Editing a nanobody against a ubiquitin-like domain

The target is a ubiquitin-like domain-containing protein from the Terrabacteria group, or possibly one domain of it: MSATATPSKVRLFLEDHTGNKRREARVAAEAPVRELVPAVITALGLPTTDPRGRPQHYHLAYENRQLQMEETLEAAGVVEGATLTVVPEMTAG

The starting nanobody, numbered sequentially along its chain, is: QVQLQESGGGSVQAGGSLKLSCAASGRTISNYAMGWFRQAPGQDREFVATIDSGGNTFYADSVKGRFTISRDNAKNTGYLQMNSLKPEDTAVYYCAADREVLGRLGRDADYWGQGTQVTVSS

The predicted pose of the binder on its target:
Amino acid sequence: MSATATPSKVRLFLEDHTGNKRREARVAAEAPVRELVPAVITALGLPTTDPRGRPQHYHLAYENRQLQMEETLEAAGVVEGATLTVVPEMTAG
Amino acid sequence: QVQLQESGGGSVQAGGSLKLSCAASGRTISNYAMGWFRQAPGQDREFVATIDSGGNTFYADSVKGRFTISRDNAKNTGYLQMNSLKPEDTAVYYCAADREVLGRLGRDADYWGQGTQVTVSS
Repeated sequence: MSATATPSKVRLFLEDHTGNKRREARVAAEAPVRELVPAVITALGLPTTDPRGRPQHYHLAYENRQLQMEETLEAAGVVEGATLTVVPEMTAG
Repeated sequence: QVQLQESGGGSVQAGGSLKLSCAASGRTISNYAMGWFRQAPGQDREFVATIDSGGNTFYADSVKGRFTISRDNAKNTGYLQMNSLKPEDTAVYYCAADREVLGRLGRDADYWGQGTQVTVSS
């Protein structure tokens, strides 16, 4: 039986939108972005509420493109050594 | 080096419960993702659950609501509570770990236990 399985993890860099927080991480390439967002928030120590106490939501960006929540890193073309940016979403009011 | 040892497997009637443990040694696992996979005869290893170093949990759709993954970093041990077991849950369950993986573990995790058999009879 062949033992070949496509490697599923990629090494990449995570940074917040200010560039002040940055760390290396390994991530399963086939996991949807929806699963990655909470893990990245925790890994970078990002606030989960805005200054008014409302939930703070985030998205991931890659090469000037916001990644879709159901998209995988593999489908987005994210390669070994890439940088993903965690961007806070503006809330009205 | 991390060594992983599963325990808690066995036979149970459908609808029953089991709790699996995965004791890690060699290194503290606080910055590791830990997870469980399972393999039924003639099939590939299937993802079951992951708990990452930040405490985020991820589950296969087939086990959501029935299985709960947890960890106790002071005991260097991960757990899988399995409730409402079905015959289709019958498999060898493998503990896995990988350093600094965010999100779910893949089948290419760096460390694996030897597996523990879970058999669910109707």

All structures and outcomes here are computed predictions, unverified by measurement.

The first variant makes two edits to the binder, F58I in CDR2 and R104Y in CDR3. F58 rests against target E35, while R104 forms a salt bridge with E35 and lies against target A31. The predicted binding call is a large loss. No reliable pose emerges. Losing the charge pair is a plausible cause, though the edits cannot be separated. The starting design remains the incumbent, the best so far.

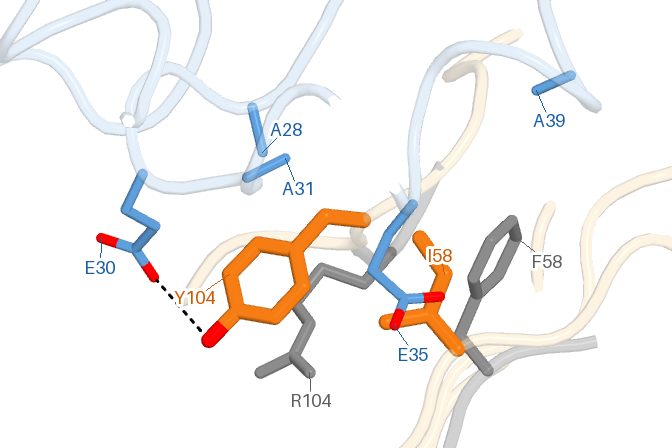
R104Y and F58I near target A31 and E35, with old side chains gray, new ones orange and target residues blue. Dashes in these pictures mark polar contacts in a single prediction; only those that persist from model to model count as bonds in the text.

R107S changes a CDR3 arginine that only grazes target S8. Following this edit, the modelled complex is about equally stable. Serine brushes target S8 and E30, so the arginine probably contributes little. The incumbent stays.

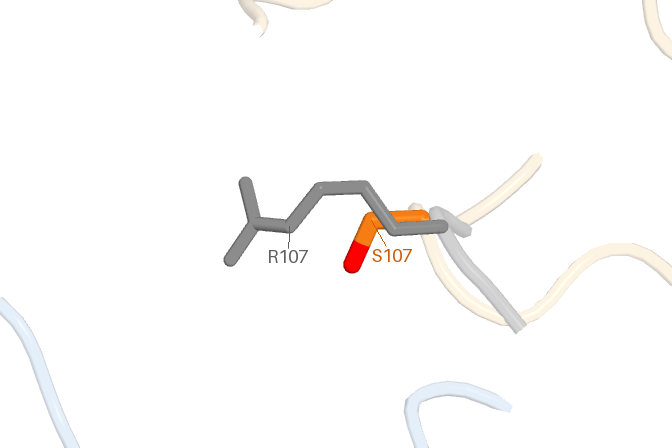
R107S, with no target residue close enough to draw.

Next, D52E lengthens a CDR2 residue at the fringe of target A39, and R104K replaces the arginine paired with target E35. With these included, the binder is expected to fall far short of the incumbent. The complex cannot be placed with confidence. Lysine keeps the charge, so arginine's reach and shape may matter, but D52E could also be responsible.

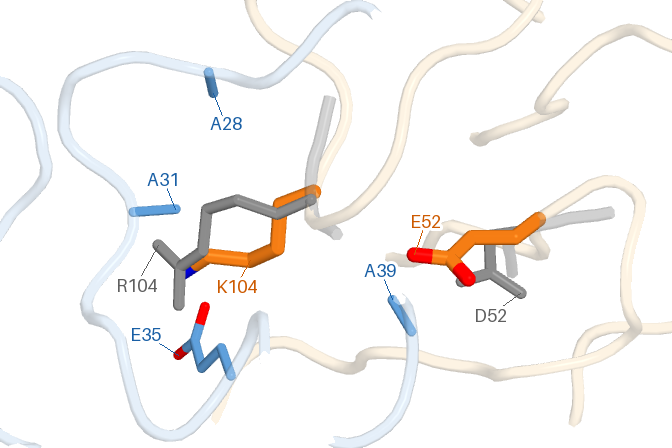
R104K and D52E near target A31, E35 and A39.

D108T and D110Y remove two CDR3 acids. D108 lies along target P7, S8 and K9, hydrogen bonding to the latter two, and D110 forms salt bridges with target K9 and R26. In the model, the pair appears to compromise binding severely. No dependable pose remains, perhaps because this basic patch loses acidic partners.

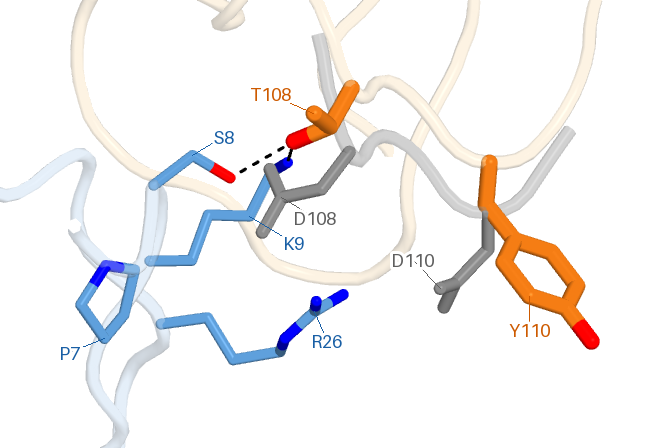
D108T and D110Y near target P7, S8, K9 and R26.

I29L alters a CDR1 residue with no lasting target contact, and G106S a CDR3 glycine that skims target S8. The computed verdict is stabilizing for binding. L29 still makes no steady contact, whereas S106 settles against S8. Serine may add contact and restrain the loop, though an indirect effect of L29 is possible. Both edits enter the incumbent.

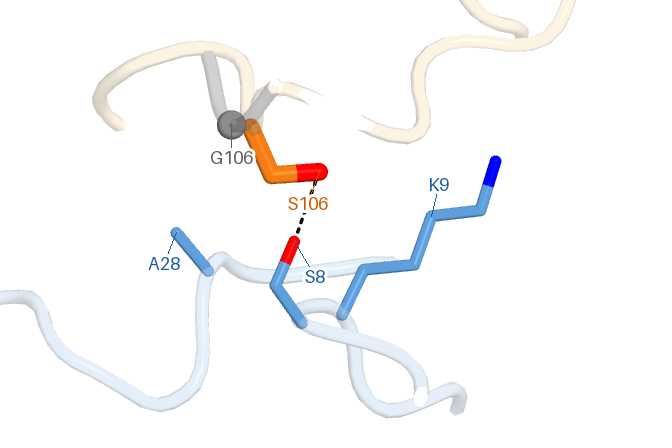
G106S near target S8, K9 and A28.

L102F and D110L come next, both in CDR3. L102 nestles against target A25 and A43 and shares a backbone hydrogen bond with target R26, while D110 pairs with K9 and R26. The edits are predicted to render the binder far less potent. There is no trustworthy pose to inspect. The ring may be too bulky, and leucine cannot replace an acid's salt bridges.

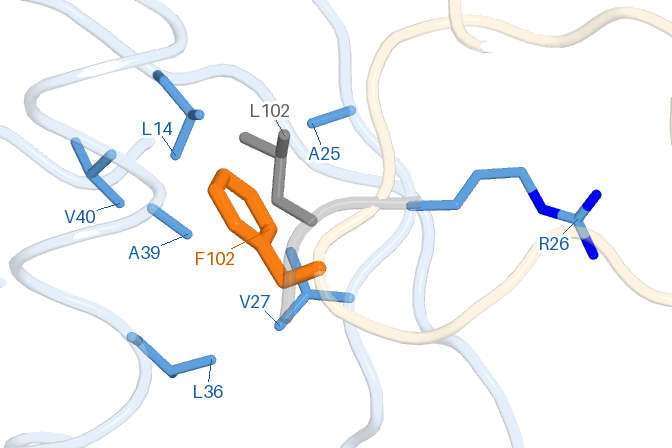
L102F near target L14, A25, R26 and A39.

E100W changes a CDR3 residue whose backbone bonds to that of target R26, and R104L removes the arginine at target A31 and E35. The predicted call is a heavy loss. The model finds no convincing pose. The missing salt bridge could explain this, as could the bulk of tryptophan.

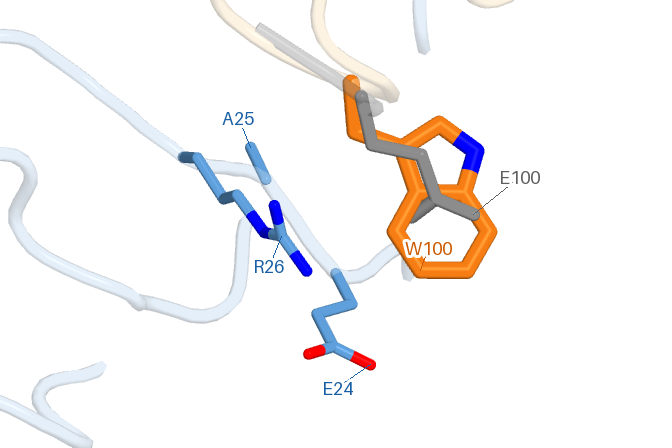
E100W near target E24, A25 and R26.

R104H and D110Y together replace the binder's partners for target E35 and for target K9 and R26. Following these edits, the modelled complex is much less stable. H104 lies against target E30 and A31 without bridging to E35, and Y110 has no persistent contact. Binder D108 trades its packing on K9 for a salt bridge, which apparently cannot make up for those lost.

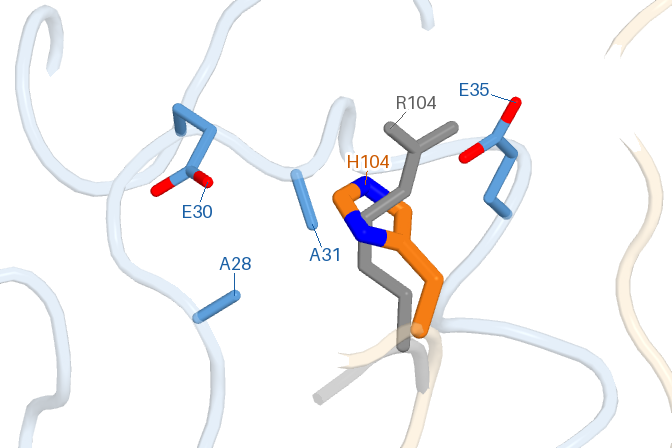
R104H near target A28, E30, A31 and E35.

R99Y replaces a CDR3 arginine sitting near the like charge of target R26, and L102M the leucine against target A25 and A43. With both included, the binder is expected to trail the incumbent by far. Y99 makes a backbone hydrogen bond to R26, and M102 additionally reaches target L14 and A39, but binder E100 loses its backbone bond to R26. The extra contacts may come at the cost of the loop's alignment.

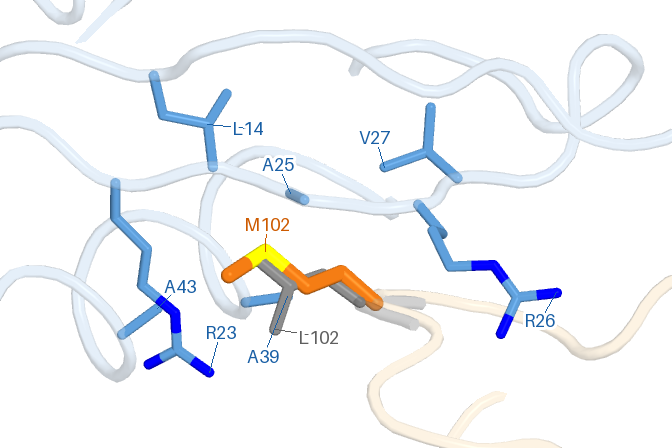
L102M near target L14, A25, A39 and A43.

D52Y and R99L replace the acid bordering target A39 and the arginine beside target R26. By prediction, they appear to weaken binding greatly. Y52 has no steady contact and L99 hardly meets R26. Binder S106 shifts from target S8 to K9, and binder R107 engages target E30. Two hydrogen bonds vanish, from binder N56 to target T42 and from binder E100 to R26. Both substitutions of R99 thus coincide with losing the E100 bond, hinting that the arginine supports the loop's shape.

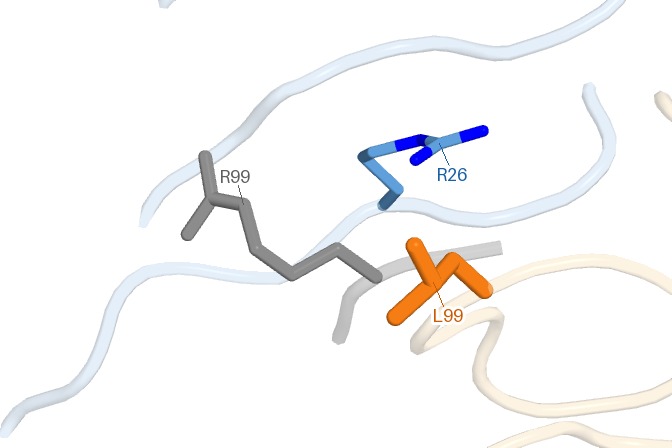
R99L near target R26.

E100D, made alone, shortens the acid whose backbone bonds to target R26. The computed verdict is stabilizing. That bond persists and no new contact appears, so the contacts do not explain the gain. E100D joins the incumbent.

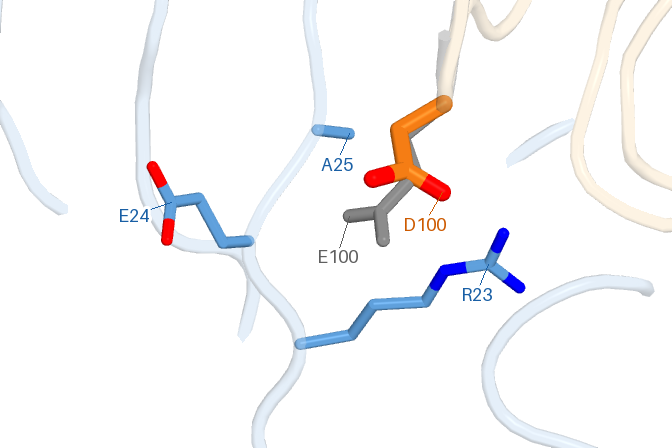
E100D near target R23, E24 and A25.

D52E is now made by itself, at the aspartate that just reaches target A39. It is predicted to leave the binder less potent than the incumbent. Glutamate presses against A39, but a carboxylate gains little from a methyl group and may pay for shedding water. This edit may therefore account for part of the earlier loss alongside R104K.

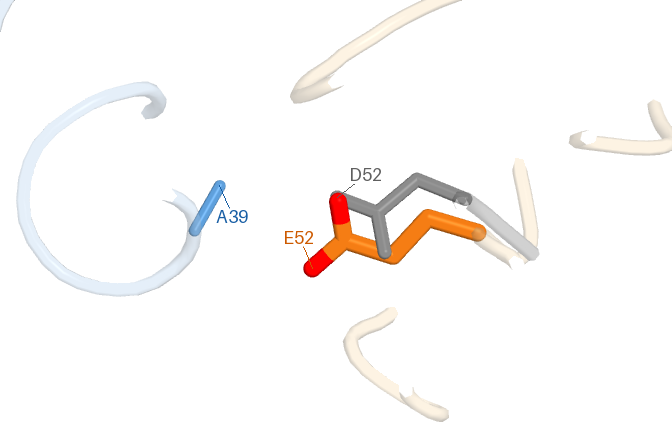
D52E near target A39.

N56Q and F58N change two CDR2 residues, one hydrogen bonded to target T42 and the other resting on target E35. The predicted call is essentially no change. Q56 keeps the bond and adds contact with target P38 and A39, N58 still meets E35, and binder D98 stops packing against target K9. The aromatic ring seems dispensable, unless the edits offset each other. Neither is kept.

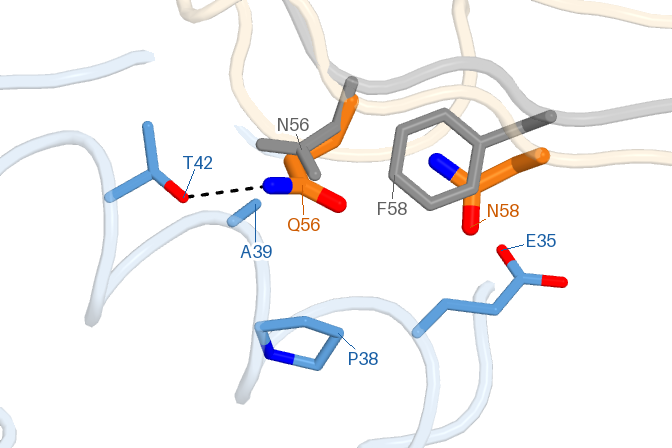
N56Q and F58N near target E35, P38, A39 and T42.

R107S returns on the present incumbent, where the arginine again only skirts target S8. Following the edit, the modelled complex is about as stable as before. S107 now hydrogen bonds to S8, and binder S106 contacts target K9. An exposed hydrogen bond may merely replace one with water. The incumbent is unchanged.

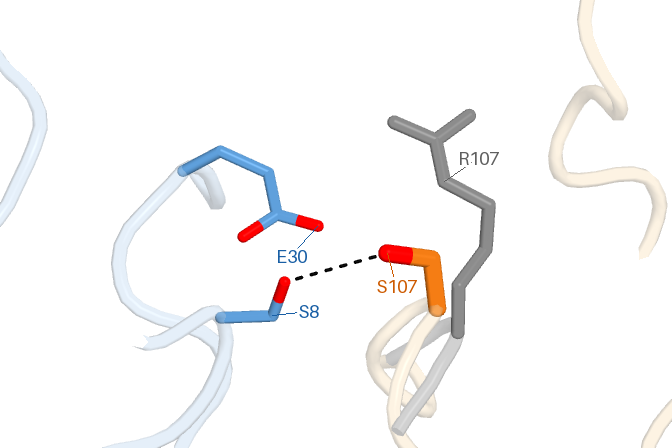
R107S near target S8 and E30.

V101E changes a CDR3 valine in faint contact with target R26, and D108L the aspartate hydrogen bonded to target S8 and K9. With these included, the binder is expected to underperform the incumbent badly. E101 gains a salt bridge with K9, and binder L102 and S106 pick up target V27 and K9, respectively. L108 still touches S8 but keeps only its backbone hydrogen bond to K9. Losing polar bonds here may outweigh the additions, although V101E could itself be harmful.

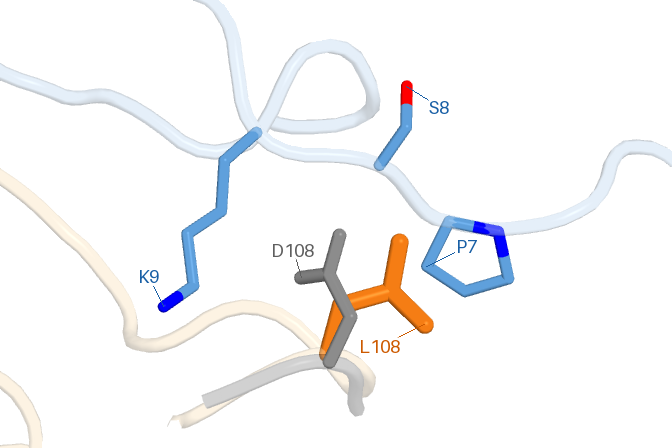
D108L near target P7, S8 and K9.

D52T puts a neutral, branched residue in place of the acid next to target A39. In the model, it appears to compromise binding. T52 has no consistent contact, and packing shifts modestly at binder N56, D98, R99 and S106. Since both a longer acid and a neutral residue fare worse, aspartate may help shape the binder's own loops.

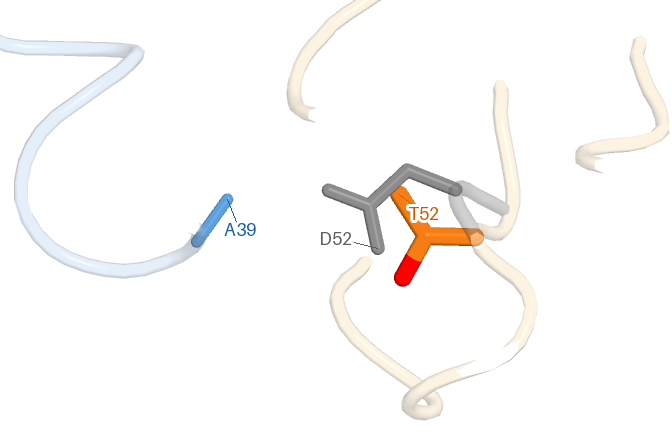
D52T near target A39.

F58V shrinks the residue on target E35, and D108S the one bonded to target S8 and K9. The computed verdict is stabilizing for binding. V58 still meets E35, while S108 keeps a hydrogen bond to S8 and the backbone bond to K9. Binder S106 swaps packing on S8 for a hydrogen bond to its backbone, and binder N56 trades its bond to target T42 for contact with A39. Serine may suit this edge better than leucine or threonine by being both polar and compact, but neither edit is isolated. Both are kept.

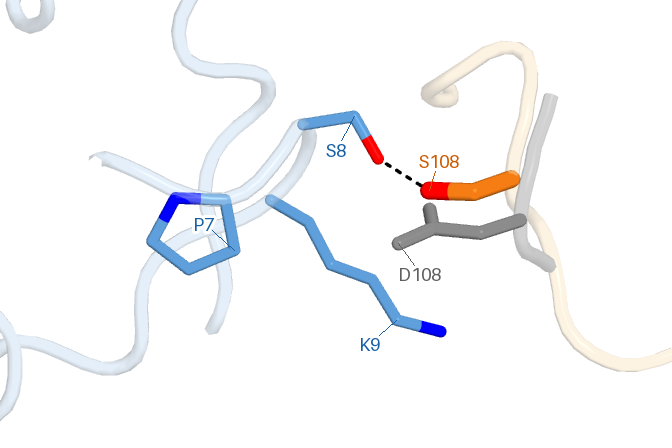
D108S near target P7, S8 and K9.

The best design overall carries I29L, F58V, E100D, G106S and D108S, and is predicted to bind far better than the start, with a confidently modelled interface: QVQLQESGGGSVQAGGSLKLSCAASGRTLSNYAMGWFRQAPGQDREFVATIDSGGNTVYADSVKGRFTISRDNAKNTGYLQMNSLKPEDTAVYYCAADRDVLGRLSRSADYWGQGTQVTVSS

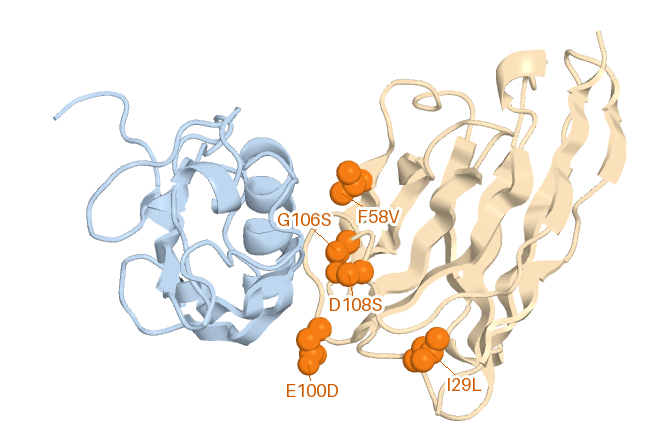
The final complex, with the target pale blue, the binder pale orange and side chains that differ from the start as orange spheres.

The predictions favor a binder whose CDR3 matches the target's charges and follows its backbone. Acids at binder positions 98 and 110 pair with target K9 and R26, and arginine at 104 pairs with target E35. The backbones of binder D100 and L102 bond to R26, with the leucine side chain against target A25 and A43. Small polar residues at binder positions 106 and 108 suit target S8 and K9. In CDR2, N56 and V58 meet the target helix at A39 and E35, and position 58 needs no ring. Position 107 accepts arginine or serine.

The predictions argue against replacing binder D52 and, less certainly because those edits always come in pairs, against replacing R99, V101, L102, R104 or D110, or placing tryptophan at 100 or threonine or leucine at 108. They favor modest edits that preserve the charge pairs and backbone bonds over edits that simply add contact.